The target was the bacterial endoribonuclease YoeB.

Target sequence: MWKVEYTKQAVKDLEKIKQASLTSSVKGLVEILKVNPYQNPPPYEKLVGDLSGAYSRRINIKHRLVYSIDKDKRYVRILRMWTHYE

Starting nanobody, numbered sequentially like the target: QVQLVESGGGSVQAGGSLRLSCAASGRTSSIAFMAWFRQAPGKERENVAVILSSSGITYYAESVKGRFTISRDNAKNTVYLQMNSLKPEDTAVYYCAATLRNTPGGPGGEVYYYWGQGTQVTVSS

Folding the sequences together gives this model.
């Protein structure tokens, strides 16, 4: 199993996730990340630019789960859970 | 240890439907998720559908989304793949697969799957 941890910003994002009733969707994605952070489906994207080296999975049509993977320490760090319109 | 047995494959005309079954036995309580893969001749094996054991949440490859449905009968430890609107490009050997919660990862973050024997699906035009 991979360890999953959250940044300070990701913990704040979780309040917006709860308000949008997306907790179950995020729990499903986190369940996948704990077993295999490279599992497809669901699809993921490797990000470029400012977030180069990070990954994104769709929570719903508006929200994305953004995370990084540390293969050596076998953990996944949740960076953001946010909407494209913010 | 987990054993997986697929059934329900066969030949069908384009536009038709088939339902595959995968019966699981052994340490089924340790399964984290179950999946269907397919492999056409000369192509890489593709994961087409996943169902999470605890939540029942499902995920699909884009190539089958809207046409295929994965489901589970927990009482029978059986996973199904309902395949509708079949196309000739869906022709492949279909494999049931399972990964366990405590499966060790390989050097590149690989996940170990337990595999069934495969069942052939042939879609004619």
């Amino acid at each position: 199993m991979w360890k999953v941890e959250y940044t300070k910003q990701a913990v704040k994002d979780l309040e917006k996730i709860k308000q949008a009733s997306l907790t179950s969707s995020v729990k499903g994605l986190v369940e996948i990340l704990k077993v295999n952070p490279y599992q497809n489906p669901p699809p993921y994207e490797k990000l470029v630019g400012d977030l180069s080296g990070a990954y994104s999975r769709r929570i719903n049509i508006k929200h994305r789960l953004v995370y990084s993977i540390d293969k050596d320490k076998r953990y996944v760090r949740i960076l953001r859970m946010w909407t494209h319109y913010e | 240890q987990v054993q997986l047995v697929e059934s329900g494959g066969g030949s069908v005309q384009a536009g038709g439907s088939l339902r595959l079954s995968c019966a699981a036995s052994g340490r089924t309580s340790s399964i984290a998720f179950m999946a269907w893969f397919r492999q056409a001749p000369g192509k890489e094996r593709e994961n087409v559908a996943v169902i999470l054991s605890s939540s029942g949440i499902t995920y699909y490859a884009e190539s089958v989304k809207g046409r295929f449905t994965i489901s589970r009968d927990n009482a029978k430890n059986t996973v199904y793949l309902q395949m509708n609107s079949l196309k000739p490009e869906d022709t492949a050997v279909y494999y049931c697969a399972a990964t366990l919660r405590n499966t060790p990862g390989g050097p590149g973050g690989e996940v170990y799957y337990y595999w069934g024997q495969g069942t052939q699906v042939t879609v004619s035009s």

All structures and binding effects here were computed predictions, best taken as informed estimates rather than measurements.

Round 1 tested p.Tyr59Ser + p.Arg101Leu + p.Gly105Glu. In the binder's CDR2, Tyr59 rested against target Leu29, Ile32, Pro41 and Pro42; in CDR3, Arg101 and Gly105 grazed target Met1 and Arg74, respectively. So edited, the binder was predicted to bind far less strongly than its parent, the best design to date. No reliable pose emerged. Removing the tyrosine ring was a plausible cause, though not an isolated one.

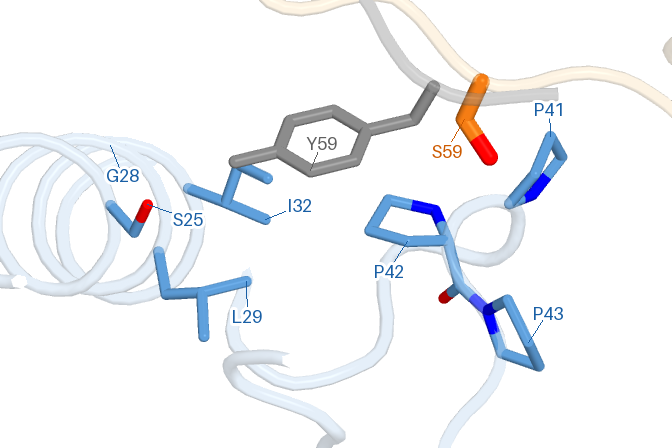
The p.Tyr59Ser edit is shown with the old side chain gray, the new one orange, and target residues, including Leu29, Ile32, Pro41 and Pro42, blue. Dashes in these pictures mark polar contacts in a single prediction; only those that persist from model to model count as bonds in the text.

Round 2 made p.Gly105Tyr alone, at the glycine skimming target Arg74. Predicted affinity improved, and this variant became the parent. Tyr105 lay against target Met1, Trp2, Val35 and Arg74 and hydrogen-bonded to the Val35 backbone. Its ring apparently covered a largely nonpolar patch that glycine had left bare.

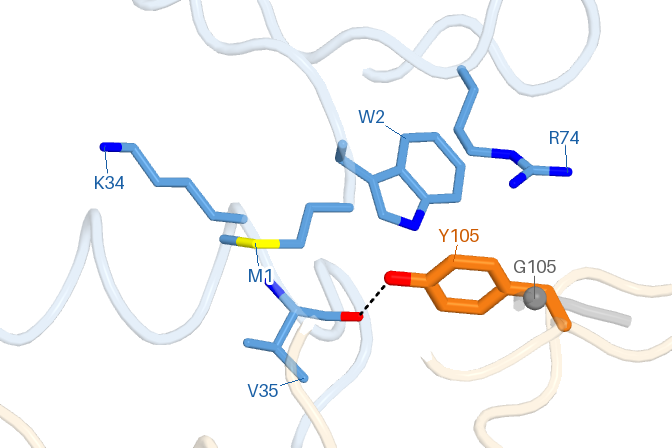
The p.Gly105Tyr edit is shown with target Met1, Trp2, Val35 and Arg74.

Round 3 replaced that ring and its hydrogen bond through p.Tyr105Lys. This variant bound far worse in the prediction. Lys105 found no lasting contact, while binder Arg101 left target Met1 and the binder's Ser54 backbone lost a hydrogen bond to target Glu31. A flexible cation probably suited neither the nonpolar patch nor the nearby Arg74.

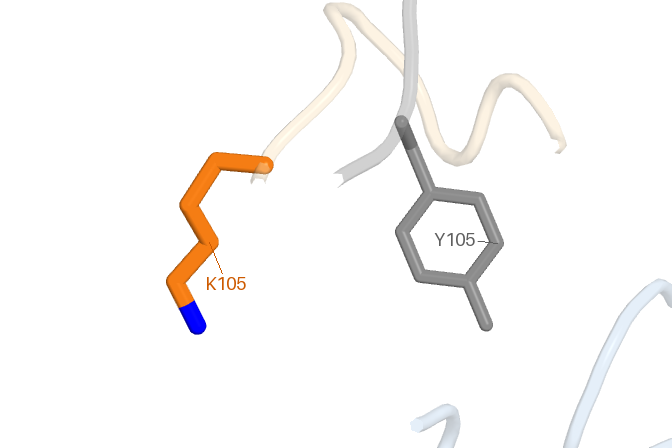
The p.Tyr105Lys edit is shown with the old binder superimposed on the new pose.

Round 4 altered CDR2 with p.Val50Phe + p.Ser55Tyr + p.Ile57Pro. Val50 brushed target Ile32, Gln39 and Pro41, Ser55 hydrogen-bonded to target Glu31, and Ile57 grazed target Ser24 and Gly28. Afterward, the modelled hold was much looser than the parent's. The pose was uncertain; crowding, a lost hydrogen bond or a proline-distorted backbone could each have contributed.

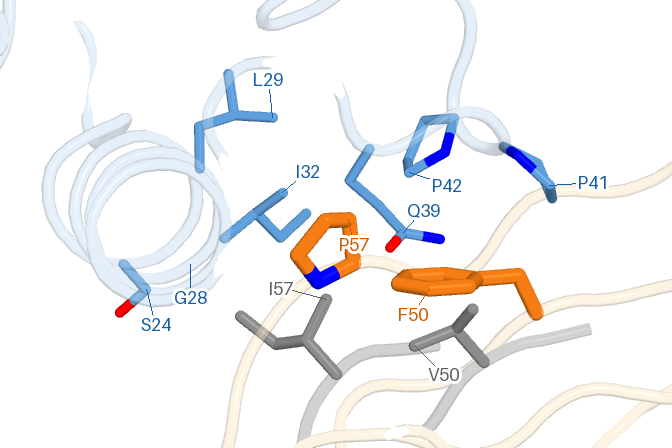
The p.Val50Phe and p.Ile57Pro edits are shown with target Gly28, Ile32, Gln39 and Pro41.

Round 5 combined p.Ser55Val + p.Arg101Gly + p.Tyr105Lys, replacing residues that engaged target Glu31, Met1 and the Trp2 patch, respectively. With these edits, the binder was expected to bind far less strongly. The pose moved, Val55 and Lys105 made no stable contact, and Gly101 only brushed target Val35. Lys105 had been costly alone, so the other edits could not be judged.

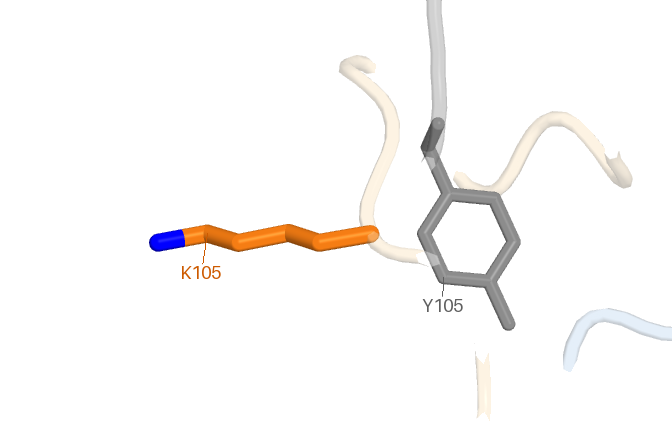
The p.Tyr105Lys edit is shown with the earlier binder overlaid on the variant's pose.

Round 6 introduced p.Val50Thr + p.Leu52Phe + p.Tyr59Phe. Val50 lay lightly near target Pro41, and CDR2 Leu52 pressed on helical target residues Gly28, Glu31 and Ile32. Tyr59 now supplemented its packing with a hydrogen bond to the target's Leu29 backbone. Computed affinity weakened sharply. No dependable pose was found. Phe59 lacked the bonding hydroxyl, but its neighbors might also have been responsible.

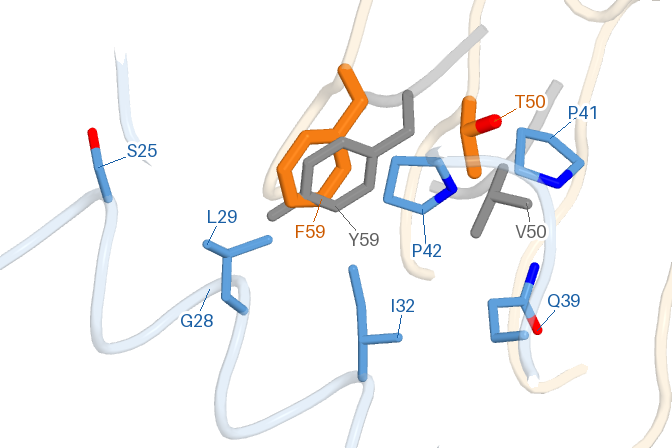
The p.Tyr59Phe and p.Val50Thr edits are shown with target Leu29, Ile32, Pro41 and Pro42.

Round 7 made p.Tyr59Trp, where tyrosine bridged the target's Leu29–Ile32 helix and Pro41–Pro42 loop. The variant was modelled as a much poorer binder. Trp59 touched only target Pro41, Pro42 and Pro43, and in the displaced pose binder Leu52 left target Gly28 and Ile32. The larger ring seemed unable to span helix and loop as tyrosine had.

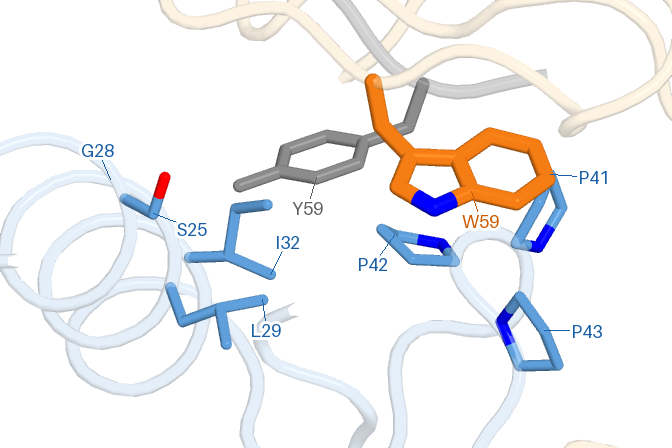
The p.Tyr59Trp edit is shown with target Leu29, Ile32 and Pro41 to Pro43.

Round 8 tested p.Val111Pro, at a CDR3 valine resting on target Asn36. After this edit, the predicted grip was tighter, and the variant became the parent. Pro111 touched the same residue, so contacts did not explain the gain. Proline restricts the backbone and may have steadied the loop.

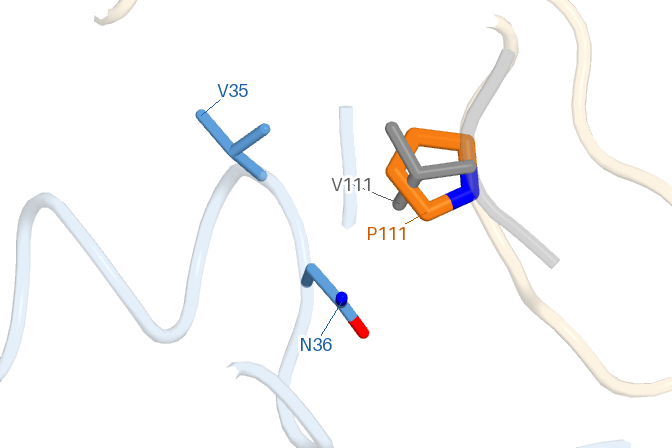
The p.Val111Pro edit is shown with target Val35 and Asn36.

Round 9 brought p.Ala32Arg + p.Phe33Thr + p.Leu52Phe. In CDR1, Ala32 touched target Val35 and Phe33 covered target Ile32, Val35 and Gln39; Leu52 sat on the target helix. Thus changed, the binder was predicted to bind far less strongly. Arg32 additionally reached target Met1, but Thr33 kept only Val35, and Phe52 traded Gly28 for Val35. Binder Tyr59 also lost target Leu29, suggesting that central packing had suffered.

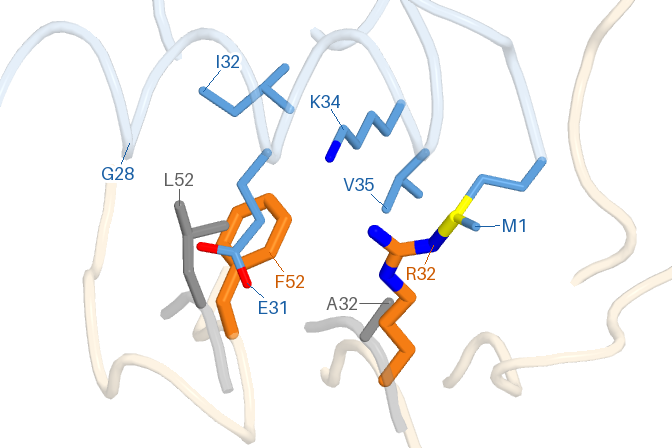
The p.Leu52Phe and p.Ala32Arg edits are shown with target Met1, Glu31, Ile32 and Val35.

Round 10 made p.Ser53Val, at a CDR2 serine scarcely touching target Glu31. Predicted affinity fell steeply. No trustworthy pose remained, and so faint a contact offered little explanation. Valine's branching next to the backbone may have disturbed the loop.

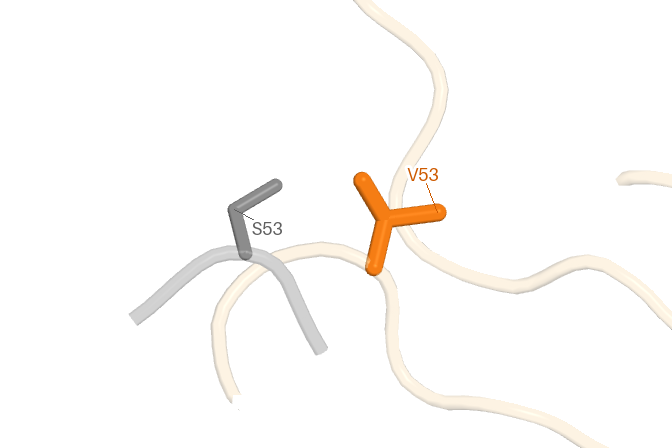
The p.Ser53Val edit is shown with no target residue close enough to draw.

Round 11 tried p.Ile57Trp, where isoleucine skimmed target Ser24 and Gly28. This variant bound far worse in the model. Trp57 reached target Gly28, Leu29, Ile32 and Pro42, but the pose shifted and binder Tyr59 lost its packing and hydrogen bond at Leu29. The tryptophan apparently competed for surface that tyrosine had used better.

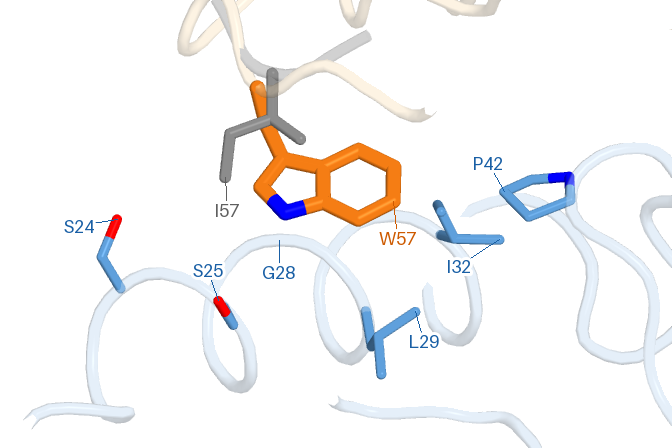
The p.Ile57Trp edit is shown with target Gly28, Leu29, Ile32 and Pro42.

Round 12 joined p.Ser53Tyr + p.Tyr105Phe + p.Gly109Leu. Ser53 grazed target Glu31, Tyr105 occupied its patch, and CDR3 Gly109 brushed target Trp2 and Asn36. Afterward, the computed hold was much looser than the parent's. Tyr53 had no regular partner, while Leu109 met target Trp2, Tyr38 and Lys71. Phe105 kept only target Trp2 and Arg74, without the backbone hydrogen bond. The missing hydroxyl may have mattered, although it was not tested alone.

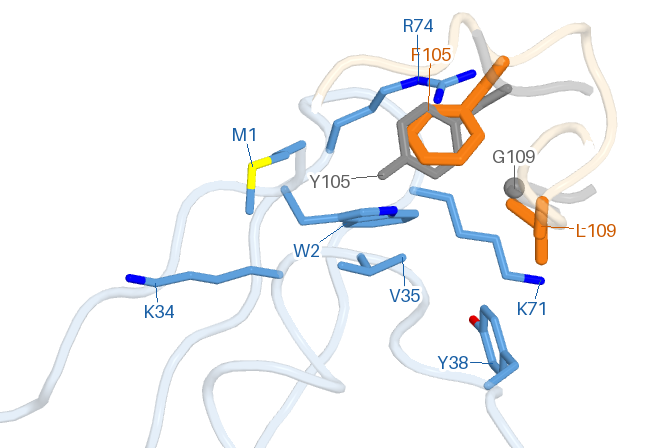
The p.Tyr105Phe and p.Gly109Leu edits are shown with target Trp2, Val35, Tyr38 and Arg74.

Round 13 made p.Tyr59Asn, again at the bridge between target helix and loop. With this edit, the binder was expected to bind far less strongly. Asn59 retained target Pro41 and Pro42 but lost Leu29 and Ile32. Although able to form hydrogen bonds, it was probably too short to reach the helix.

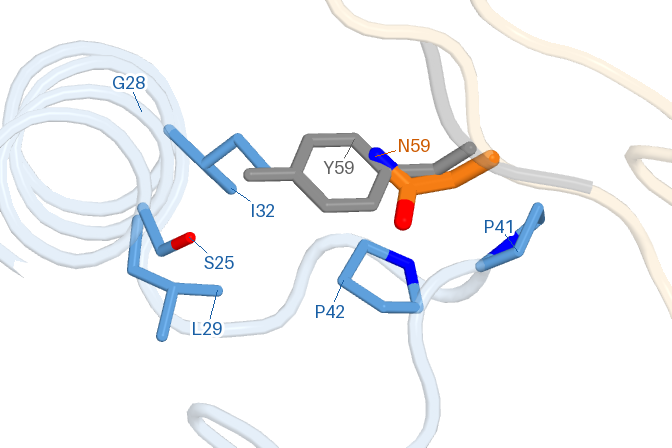
The p.Tyr59Asn edit is shown with target Leu29, Ile32, Pro41 and Pro42.

Round 14 isolated p.Ser55Tyr, at the serine hydrogen-bonded to target Glu31. Predicted affinity weakened. Tyr55 leaned on target Lys27 instead, and binder Leu52 and Ser54 also lost contact with Glu31. A small hydroxyl-bearing side chain seemed to suit that carboxylate better.

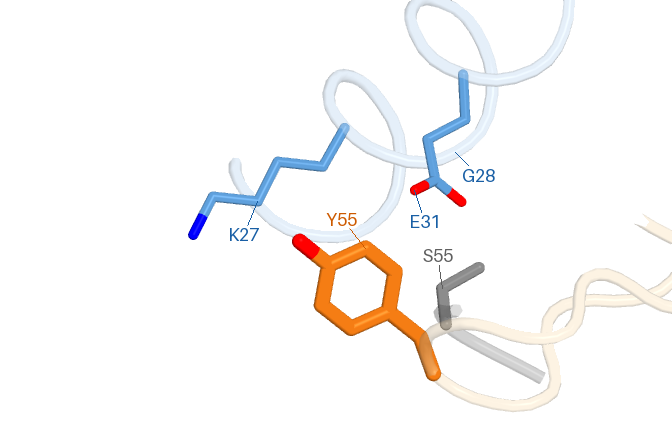
The p.Ser55Tyr edit is shown with target Lys27, Gly28 and Glu31.

Round 15 combined p.Ser53Trp + p.Thr99Val + p.Gly108Asn. Ser53 grazed target Glu31; in CDR3, Thr99 brushed target Val35 and Gly108 skimmed target Tyr38 and Lys71. The variant bound better in the prediction and became the parent. Val99 settled against Val35, Asn108 stayed peripheral, and Trp53 made no persistent contact. Binder Ser54 now bonded to Glu31 through its side chain rather than its backbone, Val50 met target Pro41, and Tyr59 gained a hydrogen bond to the target's Gly28 backbone. Those three adjustments had also appeared in round 12, making the nonpolar valine pairing an attractive explanation, though no edit could be credited individually.

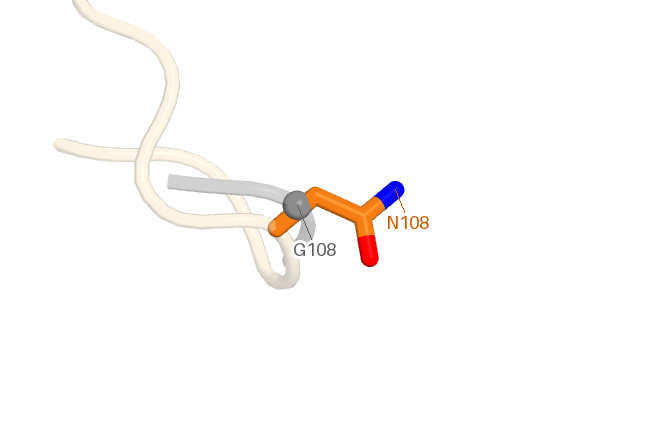
The p.Gly108Asn edit is shown with no target residue near enough to draw.

Round 16 tested p.Leu52Phe + p.Ser54Asn + p.Gly109Asn. Leu52 lay on the target helix, Ser54 bonded to target Glu31, and Gly109 brushed target Trp2 and Asn36. After these edits, the modelled grip was far looser than the parent's. Asn109 touched Trp2 and hydrogen-bonded to target Arg74, but Phe52 lost target Gly28, Asn54 hardly reached Glu31, and binder Tyr59 lost both backbone partners. The losses in CDR2 presumably outweighed the peripheral gain.

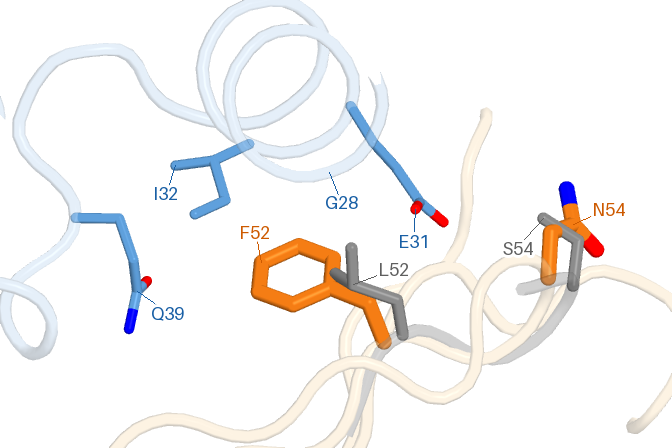
The p.Leu52Phe and p.Ser54Asn edits are shown with target Gly28, Glu31 and Ile32.

Round 17 introduced p.Leu52His + p.Tyr59Gln + p.Asn108Glu. Leu52 and Tyr59 both covered target Gly28 and Ile32, while Asn108 grazed target Tyr38 and Lys71. So edited, the binder was predicted to bind far less strongly. No credible pose was obtained, perhaps because two central packing residues had become more polar together.

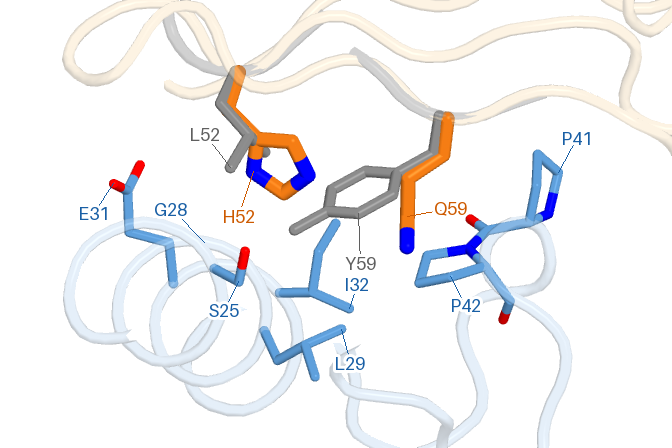
The p.Tyr59Gln and p.Leu52His edits are shown with target Gly28, Leu29 and Ile32, with the variant overlaid on the earlier pose.

The best design was that of round 15, carrying p.Ser53Trp + p.Thr99Val + p.Gly105Tyr + p.Gly108Asn + p.Val111Pro. Its interface was modelled with confidence, and its predicted binding far exceeded that of the starting nanobody.

Final sequence: QVQLVESGGGSVQAGGSLRLSCAASGRTSSIAFMAWFRQAPGKERENVAVILWSSGITYYAESVKGRFTISRDNAKNTVYLQMNSLKPEDTAVYYCAAVLRNTPYGPNGEPYYYWGQGTQVTVSS

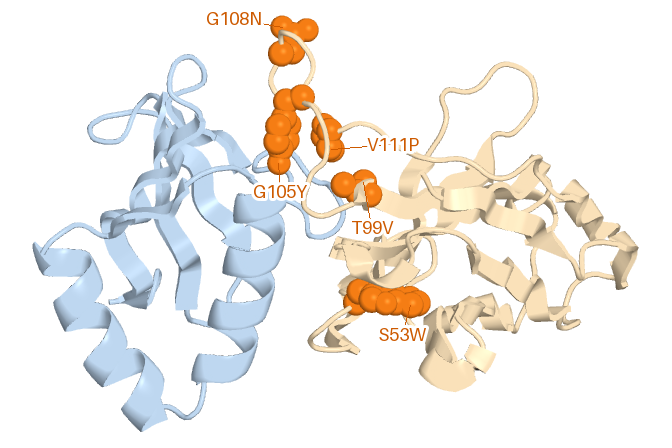
The final complex is shown with the target pale blue, the binder pale orange, and side chains differing from the start as orange spheres.

The predictions favored two binder tyrosines, each combining ring packing with hydrogen bonds to the target backbone. Tyr59 bridged target Gly28, Leu29 and Ile32 to Pro41 and Pro42, while Tyr105 covered target Met1, Trp2, Val35 and Arg74. Around them, the preferred design placed nonpolar Leu52 on the target helix, Phe33 and Val99 on target Val35, Val50 on target Pro41, and Pro111 beside target Asn36. Small Ser54 and Ser55 served target Glu31, and binder Tyr113 bonded to target Gln39.

The predictions disfavored replacing either anchoring tyrosine, putting valine at binder position 53, or placing large rings at 55 and 57. Phenylalanine at 52 also fared poorly, though only in combinations. New contacts generally did not compensate for dislodging Tyr59 from the target helix.